The starting design is a helical minibinder of 70 residues, modelled with its first and third helices resting against a helical surface of a DUF3783 domain-containing protein from Romboutsia.

Target sequence: MTFKNLKELDTTESRSCALVFNFNNKELIKIKSVFRLSGISDIIILKNDNLNTPIKDILNDNLLEDSKEKINSRAIIFNNIESRKISAVSDNLKKLKVQRPLLATVTETSINWDLKNLLYNLQEEAISLNSSKISIHKNS

Starting binder sequence: SFMDLVLKFIKEIADNKDNKAYNEYFAKNGLKDFEEEFGKYAKDDPKSYKIAEQVFKDIKKDVLKQLEKN

Modelled complex:
Amino acid sequence: MTFKNLKELDTTESRSCALVFNFNNKELIKIKSVFRLSGISDIIILKNDNLNTPIKDILNDNLLEDSKEKINSRAIIFNNIESRKISAVSDNLKKLKVQRPLLATVTETSINWDLKNLLYNLQEEAISLNSSKISIHKNS
Amino acid sequence: SFMDLVLKFIKEIADNKDNKAYNEYFAKNGLKDFEEEFGKYAKDDPKSYKIAEQVFKDIKKDVLKQLEKN
């Protein structure tokens, strides 16, 4: 029995859910509806006061509410959700005119981060991709 | 398509979230209106119809809770 097998079994039995960060109540009606239309029924609503909560604790419904920090980005973070459902959500939210959020999945690495660090990493990744794309386009 | 029309209906409900008169009407009549508008699609795509119906039932539950807190 290897450490890999225990980790994979734990991940396989992990909660199938979506973490939704920093949406207003009107947006949340649209998001909850689109998720259920796509077969996603387990939704965890997060706000800026939750930013210090480790992802692992969020997945166990243990939210901290002690952060005074502010991240303006909106995000949806999927845990154990099929990629085709994620694509369907993205397409349907566009149709409902929900401003495009940061999108991610929980990974072996990010499950050990707090929400703040995960969101900062998503922001950094988006900036890096845009900078790389701009450089390629210029053709020095 | 059926799903495009369902999304349109969901958008209307969301746009009226703060309208008490709309919410009172929806709490009473929303599922009946859903069945009248979309019932013809139940035969053609029963799985999608059932999922959409459940979405409207969930919205009704939330609207009733909101109205009780006022």

On binder helix 1, M3 and V6 lie against target L37, L7 nestles among target N92, K95 and L96, and D4 forms a salt bridge with target K95. Further along, binder I10 meets target S33, binder A14 meets target I29 and K30, and the binder's loop residue K17 reaches target N25 and I29. From binder helix 3, I51, Q54 and V55 together cover target S33, R36 and L37, while D58 pairs with target R36.

All structures and binding effects here are computed, not measured. Each candidate is made from the best design so far, called the parent sequence, and compared with it. Changes always name binder residues.

Problem: Evaluate L7V/D15Q/D58Y: better binder, worse binder, or equivalent?

Solution: A far worse binder, by prediction. No reliable pose emerges, so any explanation rests on the old contacts. Valine has less reach toward target N92, K95 and L96, and tyrosine gives up the salt bridge to target R36. Binder D15 only grazes the target in the parent sequence.

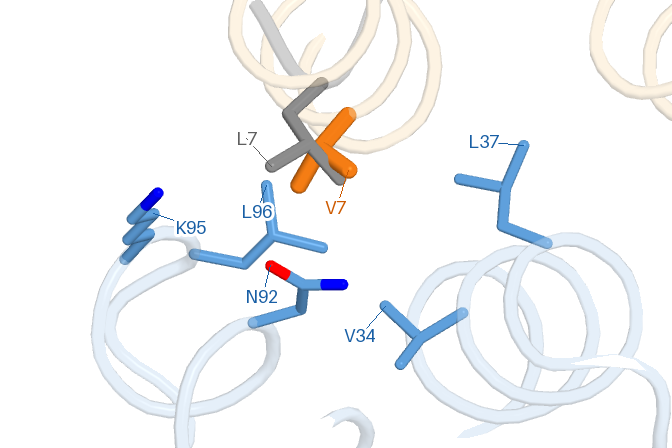
L7V laid onto the parent pose, with the old side chain gray, the new one orange, and target residues including N92, K95 and L96 blue. Only one of the repeated predictions is pictured each time, with dashes for its possible hydrogen bonds; the discussion ignores those that don't recur across predictions.

Problem: With L7P/A14L/V55A, is binding to the target tightened or loosened?

Solution: Greatly loosened, the prediction suggests, and the binder's placement becomes uncertain. Proline may distort helix 1, leucine may crowd target I29 and K30, and alanine offers less surface to target S33, R36 and L37.

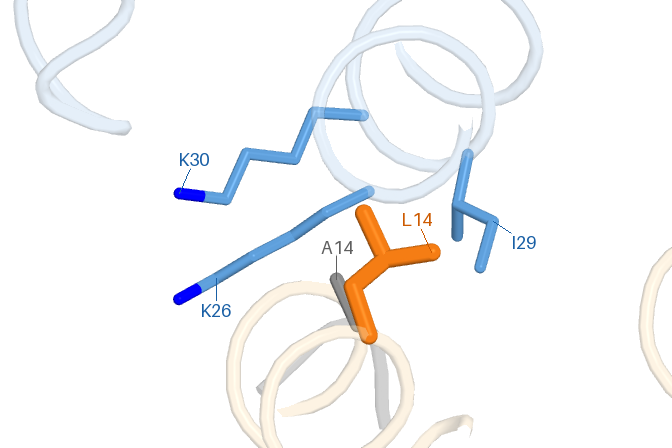
A14L overlaid on the parent pose, beside target K26, I29 and K30.

Problem: What does L7Y/Q54W/D58Y do to the strength of the complex?

Solution: It is predicted to weaken it severely, leaving no trustworthy pose. Tyrosine may not fit the leucine's site beside target L96, and the rings introduced near target R36 bring bulk while removing a complementary charge.

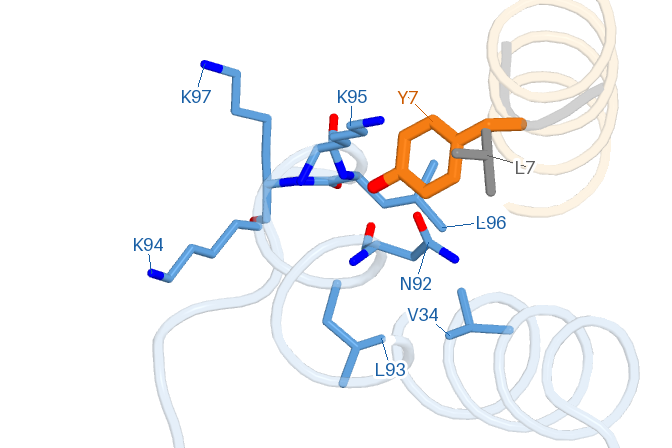
L7Y laid onto the parent pose, among target residues including N92, K95 and L96.

Problem: Does D4L/V6A/L7G leave the binder's affinity intact?

Solution: No, predicted affinity drops steeply, and no dependable arrangement is found. The changes remove the acid paired with target K95 and trim the side chains covering target L37 and L96. Glycine also tends to destabilize helices.

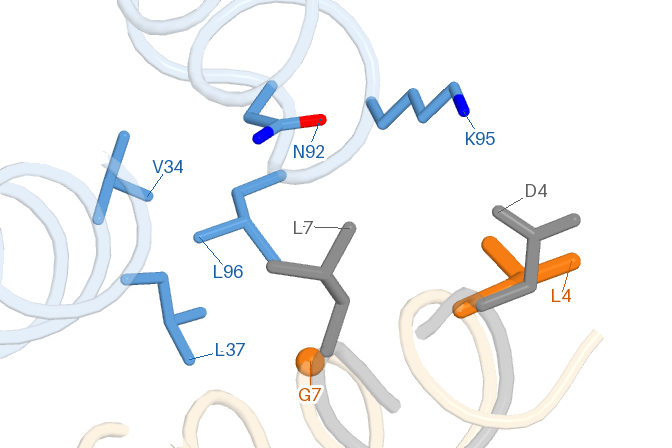
L7G and D4L on the parent pose, near target N92, K95 and L96.

Problem: What happens to binding in the M3E/K11E/Q54E candidate?

Solution: It is predicted to go up. Binder K11 only brushes target K30 and L96, whereas E11 forms a salt bridge with target K97. Binder E3 trades packing against target L37 for a hydrogen bond to target N92, and E54 makes less contact with target R36 than the glutamine does. Reversing a charge beside the target's lysines is a plausible source of the gain, though it is not tested alone. This candidate becomes the parent sequence.

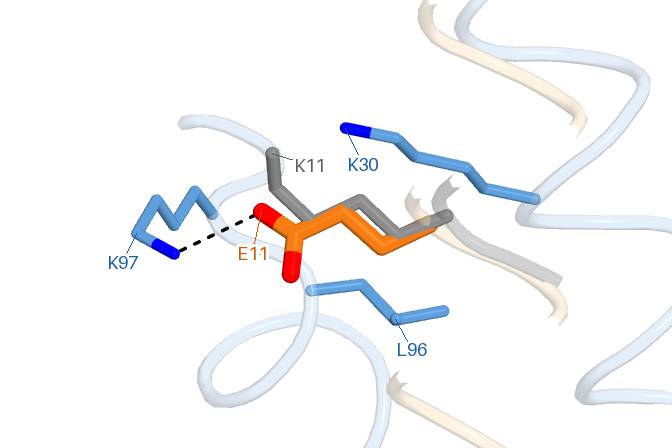
K11E with target K30, L96 and K97.

Problem: Evaluate V6K/I10K/E54L: better binder, worse binder, or equivalent?

Solution: A much worse binder in the model, with no convincing pose. Lysines replace nonpolar side chains lying against target L37 and S33. Burying positive charge is probably costly, especially on a surface already rich in it.

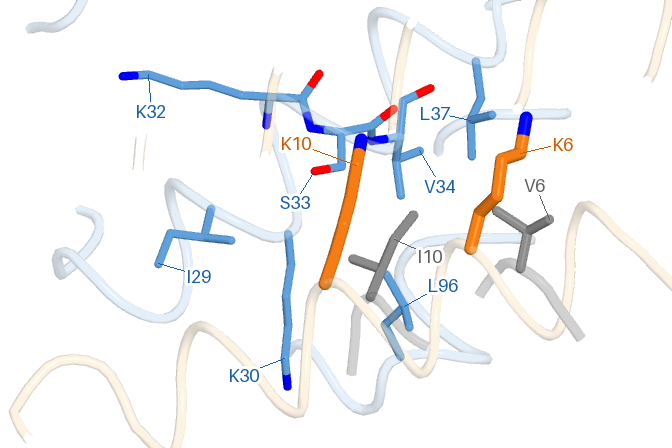
I10K and V6K overlaid on the parent pose, near target K30, S33 and L37.

Problem: With A14Y/V55M, is binding tightened or loosened?

Solution: Sharply loosened, by the look of the prediction. The binder cannot be placed with confidence. Its A14 sits against target I29 and K30, and its V55 against target S33, R36 and L37, so larger side chains may prop the helices away from the target.

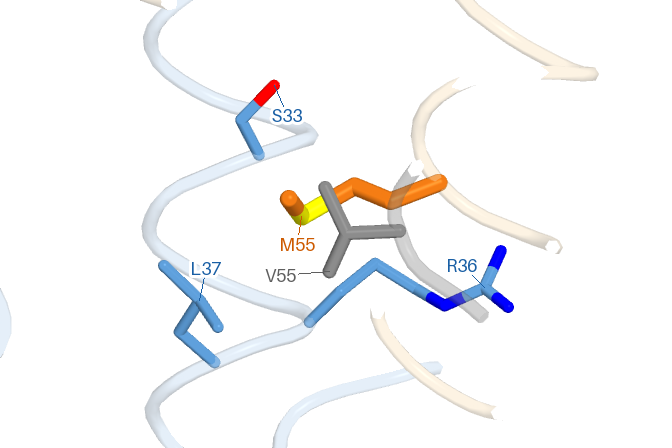
V55M with target S33, R36 and L37.

Problem: What does E3M/F9P do to the strength of the complex?

Solution: It is predicted to strengthen it. The restored binder M3 lies against target L37 again, in place of the hydrogen bond to target N92, which may mean nonpolar packing serves better here. Binder position 9 has no steady target contact before or after, and proline usually disrupts a helix, so the contacts do not explain its role. Both changes are carried forward.

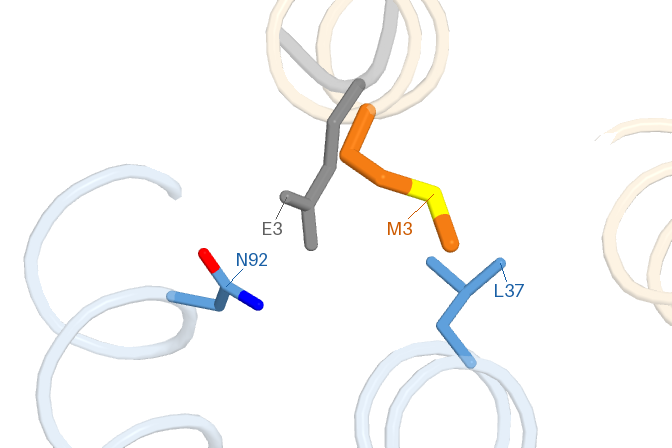
E3M with target L37 and N92.

Problem: Does D58L/I59L leave affinity intact?

Solution: No, computed affinity falls a long way, and the pose is unresolved. Leucine cannot reproduce the salt bridge from binder D58 to target R36. Binder I59 only skims target S33, but its change may contribute too.

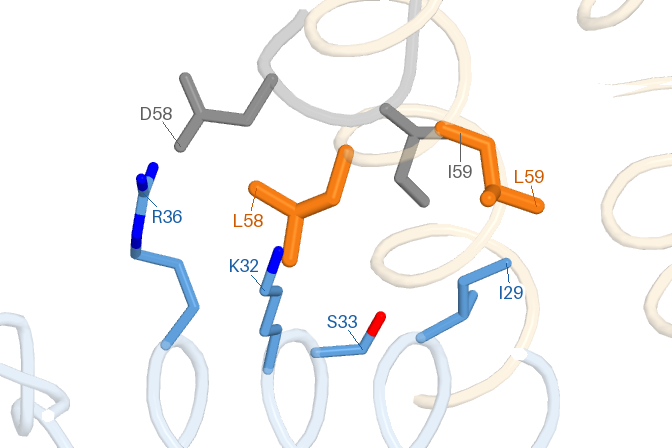
D58L and I59L with target I29, K32, S33 and R36.

Problem: What happens to binding in the I10Y/A14L/K17W candidate?

Solution: It is expected to go down substantially, and no credible pose remains. Every change adds bulk, along the stretch facing target N25, I29, K30 and S33. Overcrowding is a reasonable guess, although no single change can be blamed.

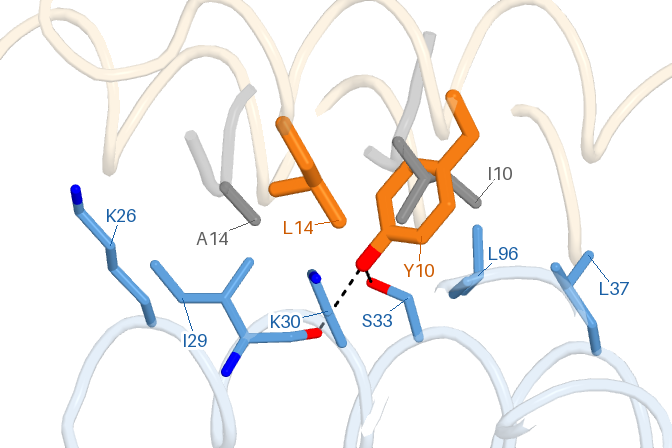
I10Y and A14L near target I29, K30 and S33.

Problem: Evaluate D4E/D58Q: better binder, worse binder, or equivalent?

Solution: A worse binder, as modelled. Binder E4 keeps the salt bridge to target K95, but neutral Q58 loses the one to target R36 and hardly reaches that residue. Packing gained between binder V6 and target L37 does not make up the difference. The lost charge pair is the likelier cause, in keeping with the earlier replacements of D58.

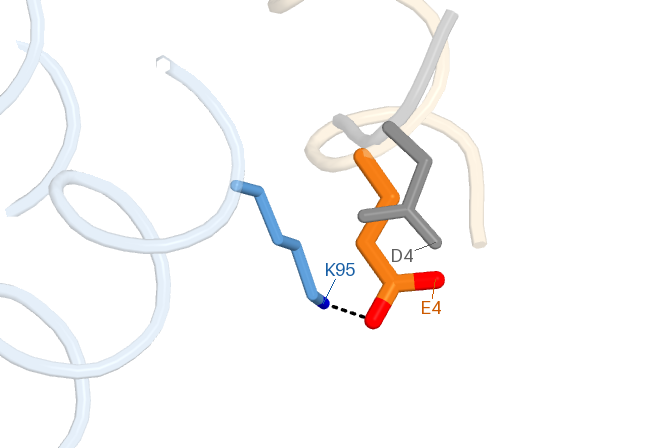
D4E with target K95.

Problem: With L7F/V55Q, is binding tightened or loosened?

Solution: Loosened a great deal, according to the model, which settles on no clear pose. A rigid ring may fit poorly where leucine meets target N92, K95 and L96, and glutamine puts a polar group beside target L37.

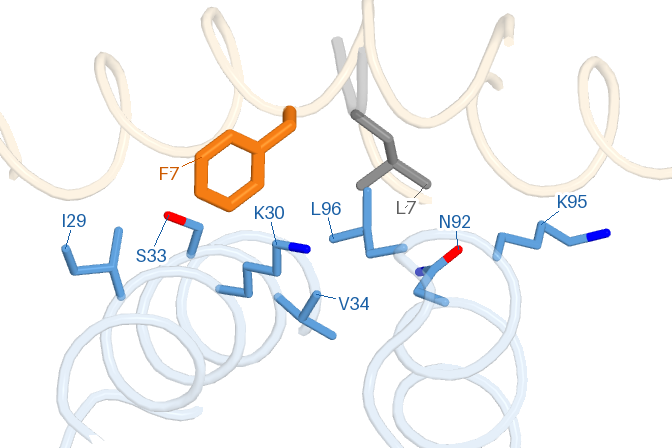
L7F among target residues including V34, N92, K95 and L96.

Problem: What does K17F/D62E/N70D do to the strength of the complex?

Solution: It strengthens the modelled complex greatly. Binder F17 keeps the contacts with target N25 and I29, now through an uncharged ring. Nearby, binder D15 gains a backbone hydrogen bond to target K26, and binder D18 gains packing and a salt bridge with that same lysine. Binder E62 forms a salt bridge with target K32, which the shorter aspartate scarcely reaches, while position 70 still has no steady target contact. Better charge matching may explain the gain, but the credit cannot be divided. This is the new parent sequence.

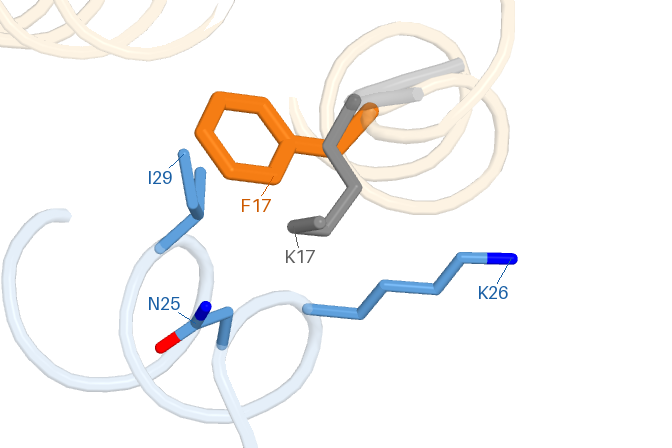
K17F with target N25, K26 and I29.

Problem: Does A14V/F38Y/A42Y leave affinity intact?

Solution: No, predicted affinity drops heavily, and the binder docks differently. Its position 14 leaves target I29 and K30 for faint contact with target S87, S90 and R100, while Y38 on binder helix 2 now meets target S33 and R36. Binder Y42 makes no steady contact. Even valine may be too large at 14, though the helix 2 changes could also drive the move.

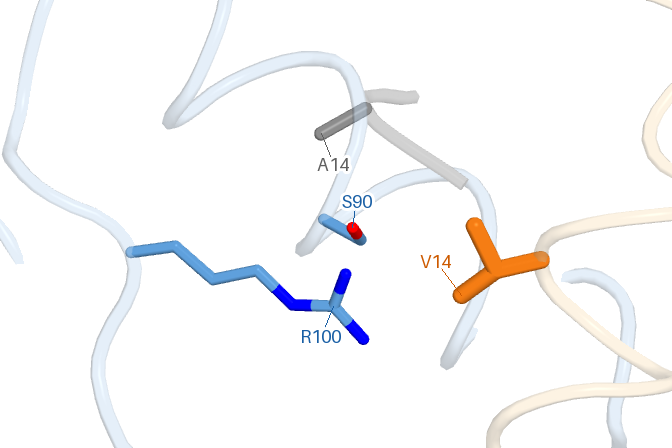
A14V with the old binder laid onto the new pose, near target S90 and R100.

Problem: What happens to binding in the D4P/A14M/D58F candidate?

Solution: It likely goes far down, the model indicates. The pose shifts and the salt bridges to target K95 and R36 disappear. Binder M14 now lies against target S90, F58 lies against target K95 and L96, and P4 just brushes target T109. These contacts appear to be poor substitutes for the original ones.

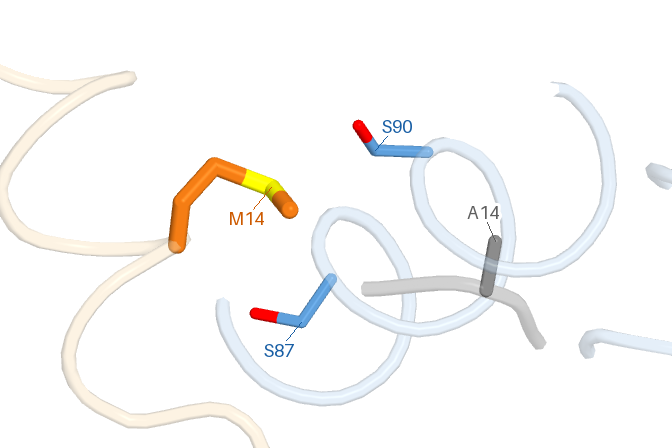
A14M with the old binder laid onto the new pose, near target S87 and S90.

Problem: Evaluate M3L/E24K: better binder, worse binder, or equivalent?

Solution: About equivalent, by prediction. Binder L3 touches target L37 more lightly than methionine does, binder E11 loses its packing against target L96, and binder position 24 has no steady contact either way. These packing losses seem tolerable, but the parent sequence is kept.

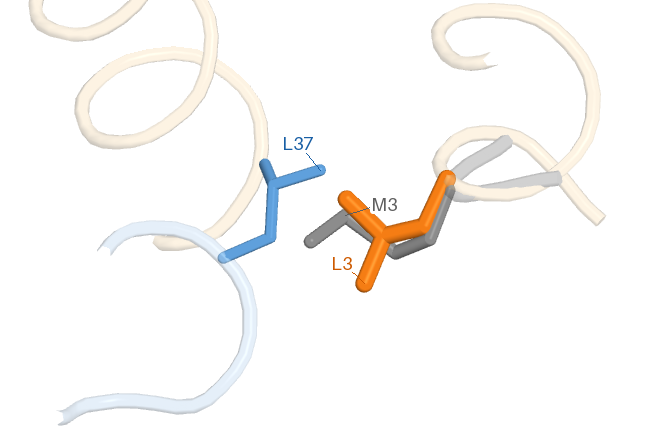
M3L with target L37.

Problem: With A52F/I59S, is binding tightened or loosened?

Solution: Markedly loosened in the prediction. Binder F52 makes fuller contact with target L37, but S59 loses the isoleucine's packing against target I29. Helix 1 also adjusts: binder I10 gains contact with target L96, E11 loses it, and L7 parts from target N92. Uncovering target I29, wedging in a ring, or both could be responsible.

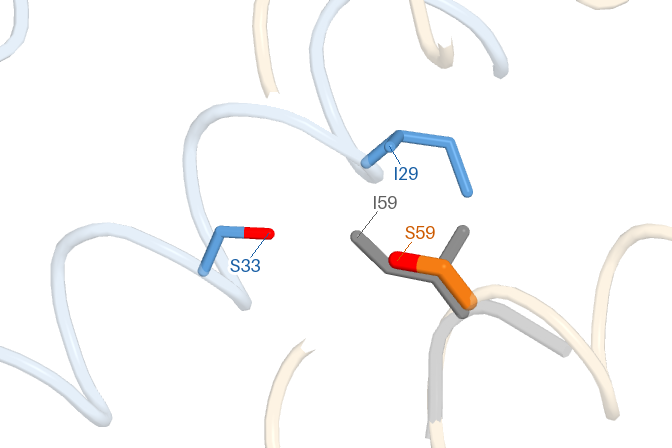
I59S with target I29 and S33.

Problem: What does M3F/A14W/D15Q do to the strength of the complex?

Solution: It is predicted to weaken it drastically, with no reliable placement. Tryptophan probably cannot fit where alanine meets target I29 and K30. Glutamine also removes the charge of binder D15, which in the parent sequence forms a salt bridge with target K30.

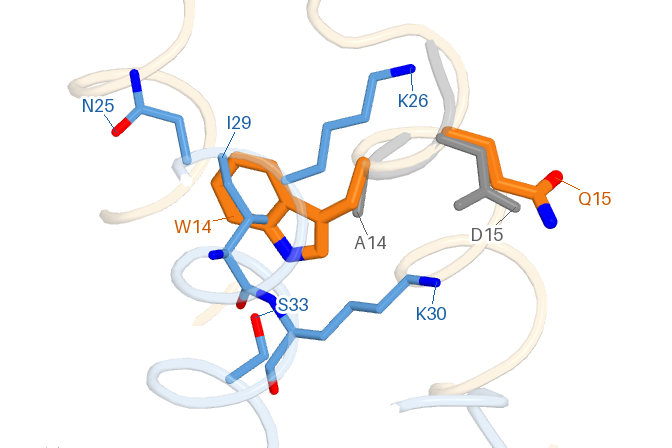
A14W and D15Q laid onto the parent pose, near target K26, I29 and K30.

The best design overall is the one produced by K17F/D62E/N70D. It differs from the start by F9P/K11E/K17F/Q54E/D62E/N70D, has a confidently modelled interface, and is predicted to bind far better.

Final binder sequence: SFMDLVLKPIEEIADNFDNKAYNEYFAKNGLKDFEEEFGKYAKDDPKSYKIAEEVFKDIKKEVLKQLEKD

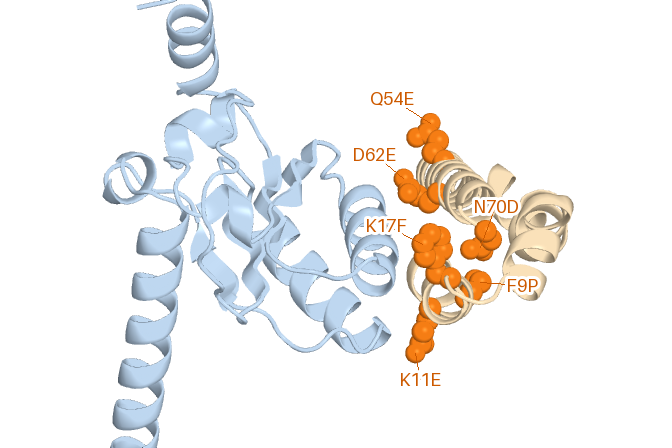
The whole final complex, with the target pale blue, the binder pale orange, and side chains that differ from the start as orange spheres.

The predictions favor a binder that answers this target's positive charges with acidic side chains. In the final model, binder D4 pairs with target K95, E11 with target K97, D15 with target K30, D18 with target K26, E54 and D58 with target R36, and E62 with target K32. Every candidate that removes the charge at binder position 58 fares worse, although each carries other changes too.

Between these charge pairs, the predictions favor closely fitting nonpolar side chains. On the binder, that means L7 against target N92, K95 and L96, I10 against target S33, and a small A14 against target I29 and K30. Binder M3, I51 and V55 cover target L37, with leucine apparently tolerated at position 3, while binder F17 and I59 cover target I29.

As far as combined changes can show, the predictions argue against enlarging binder A14, replacing L7 or V55 with either larger or smaller residues, putting lysines at positions 6 and 10, and neutralizing D58. An aromatic ring is accommodated in the binder's loop at position 17, whereas every candidate that adds one to the contact faces of helices 1 and 3 is predicted to bind far worse.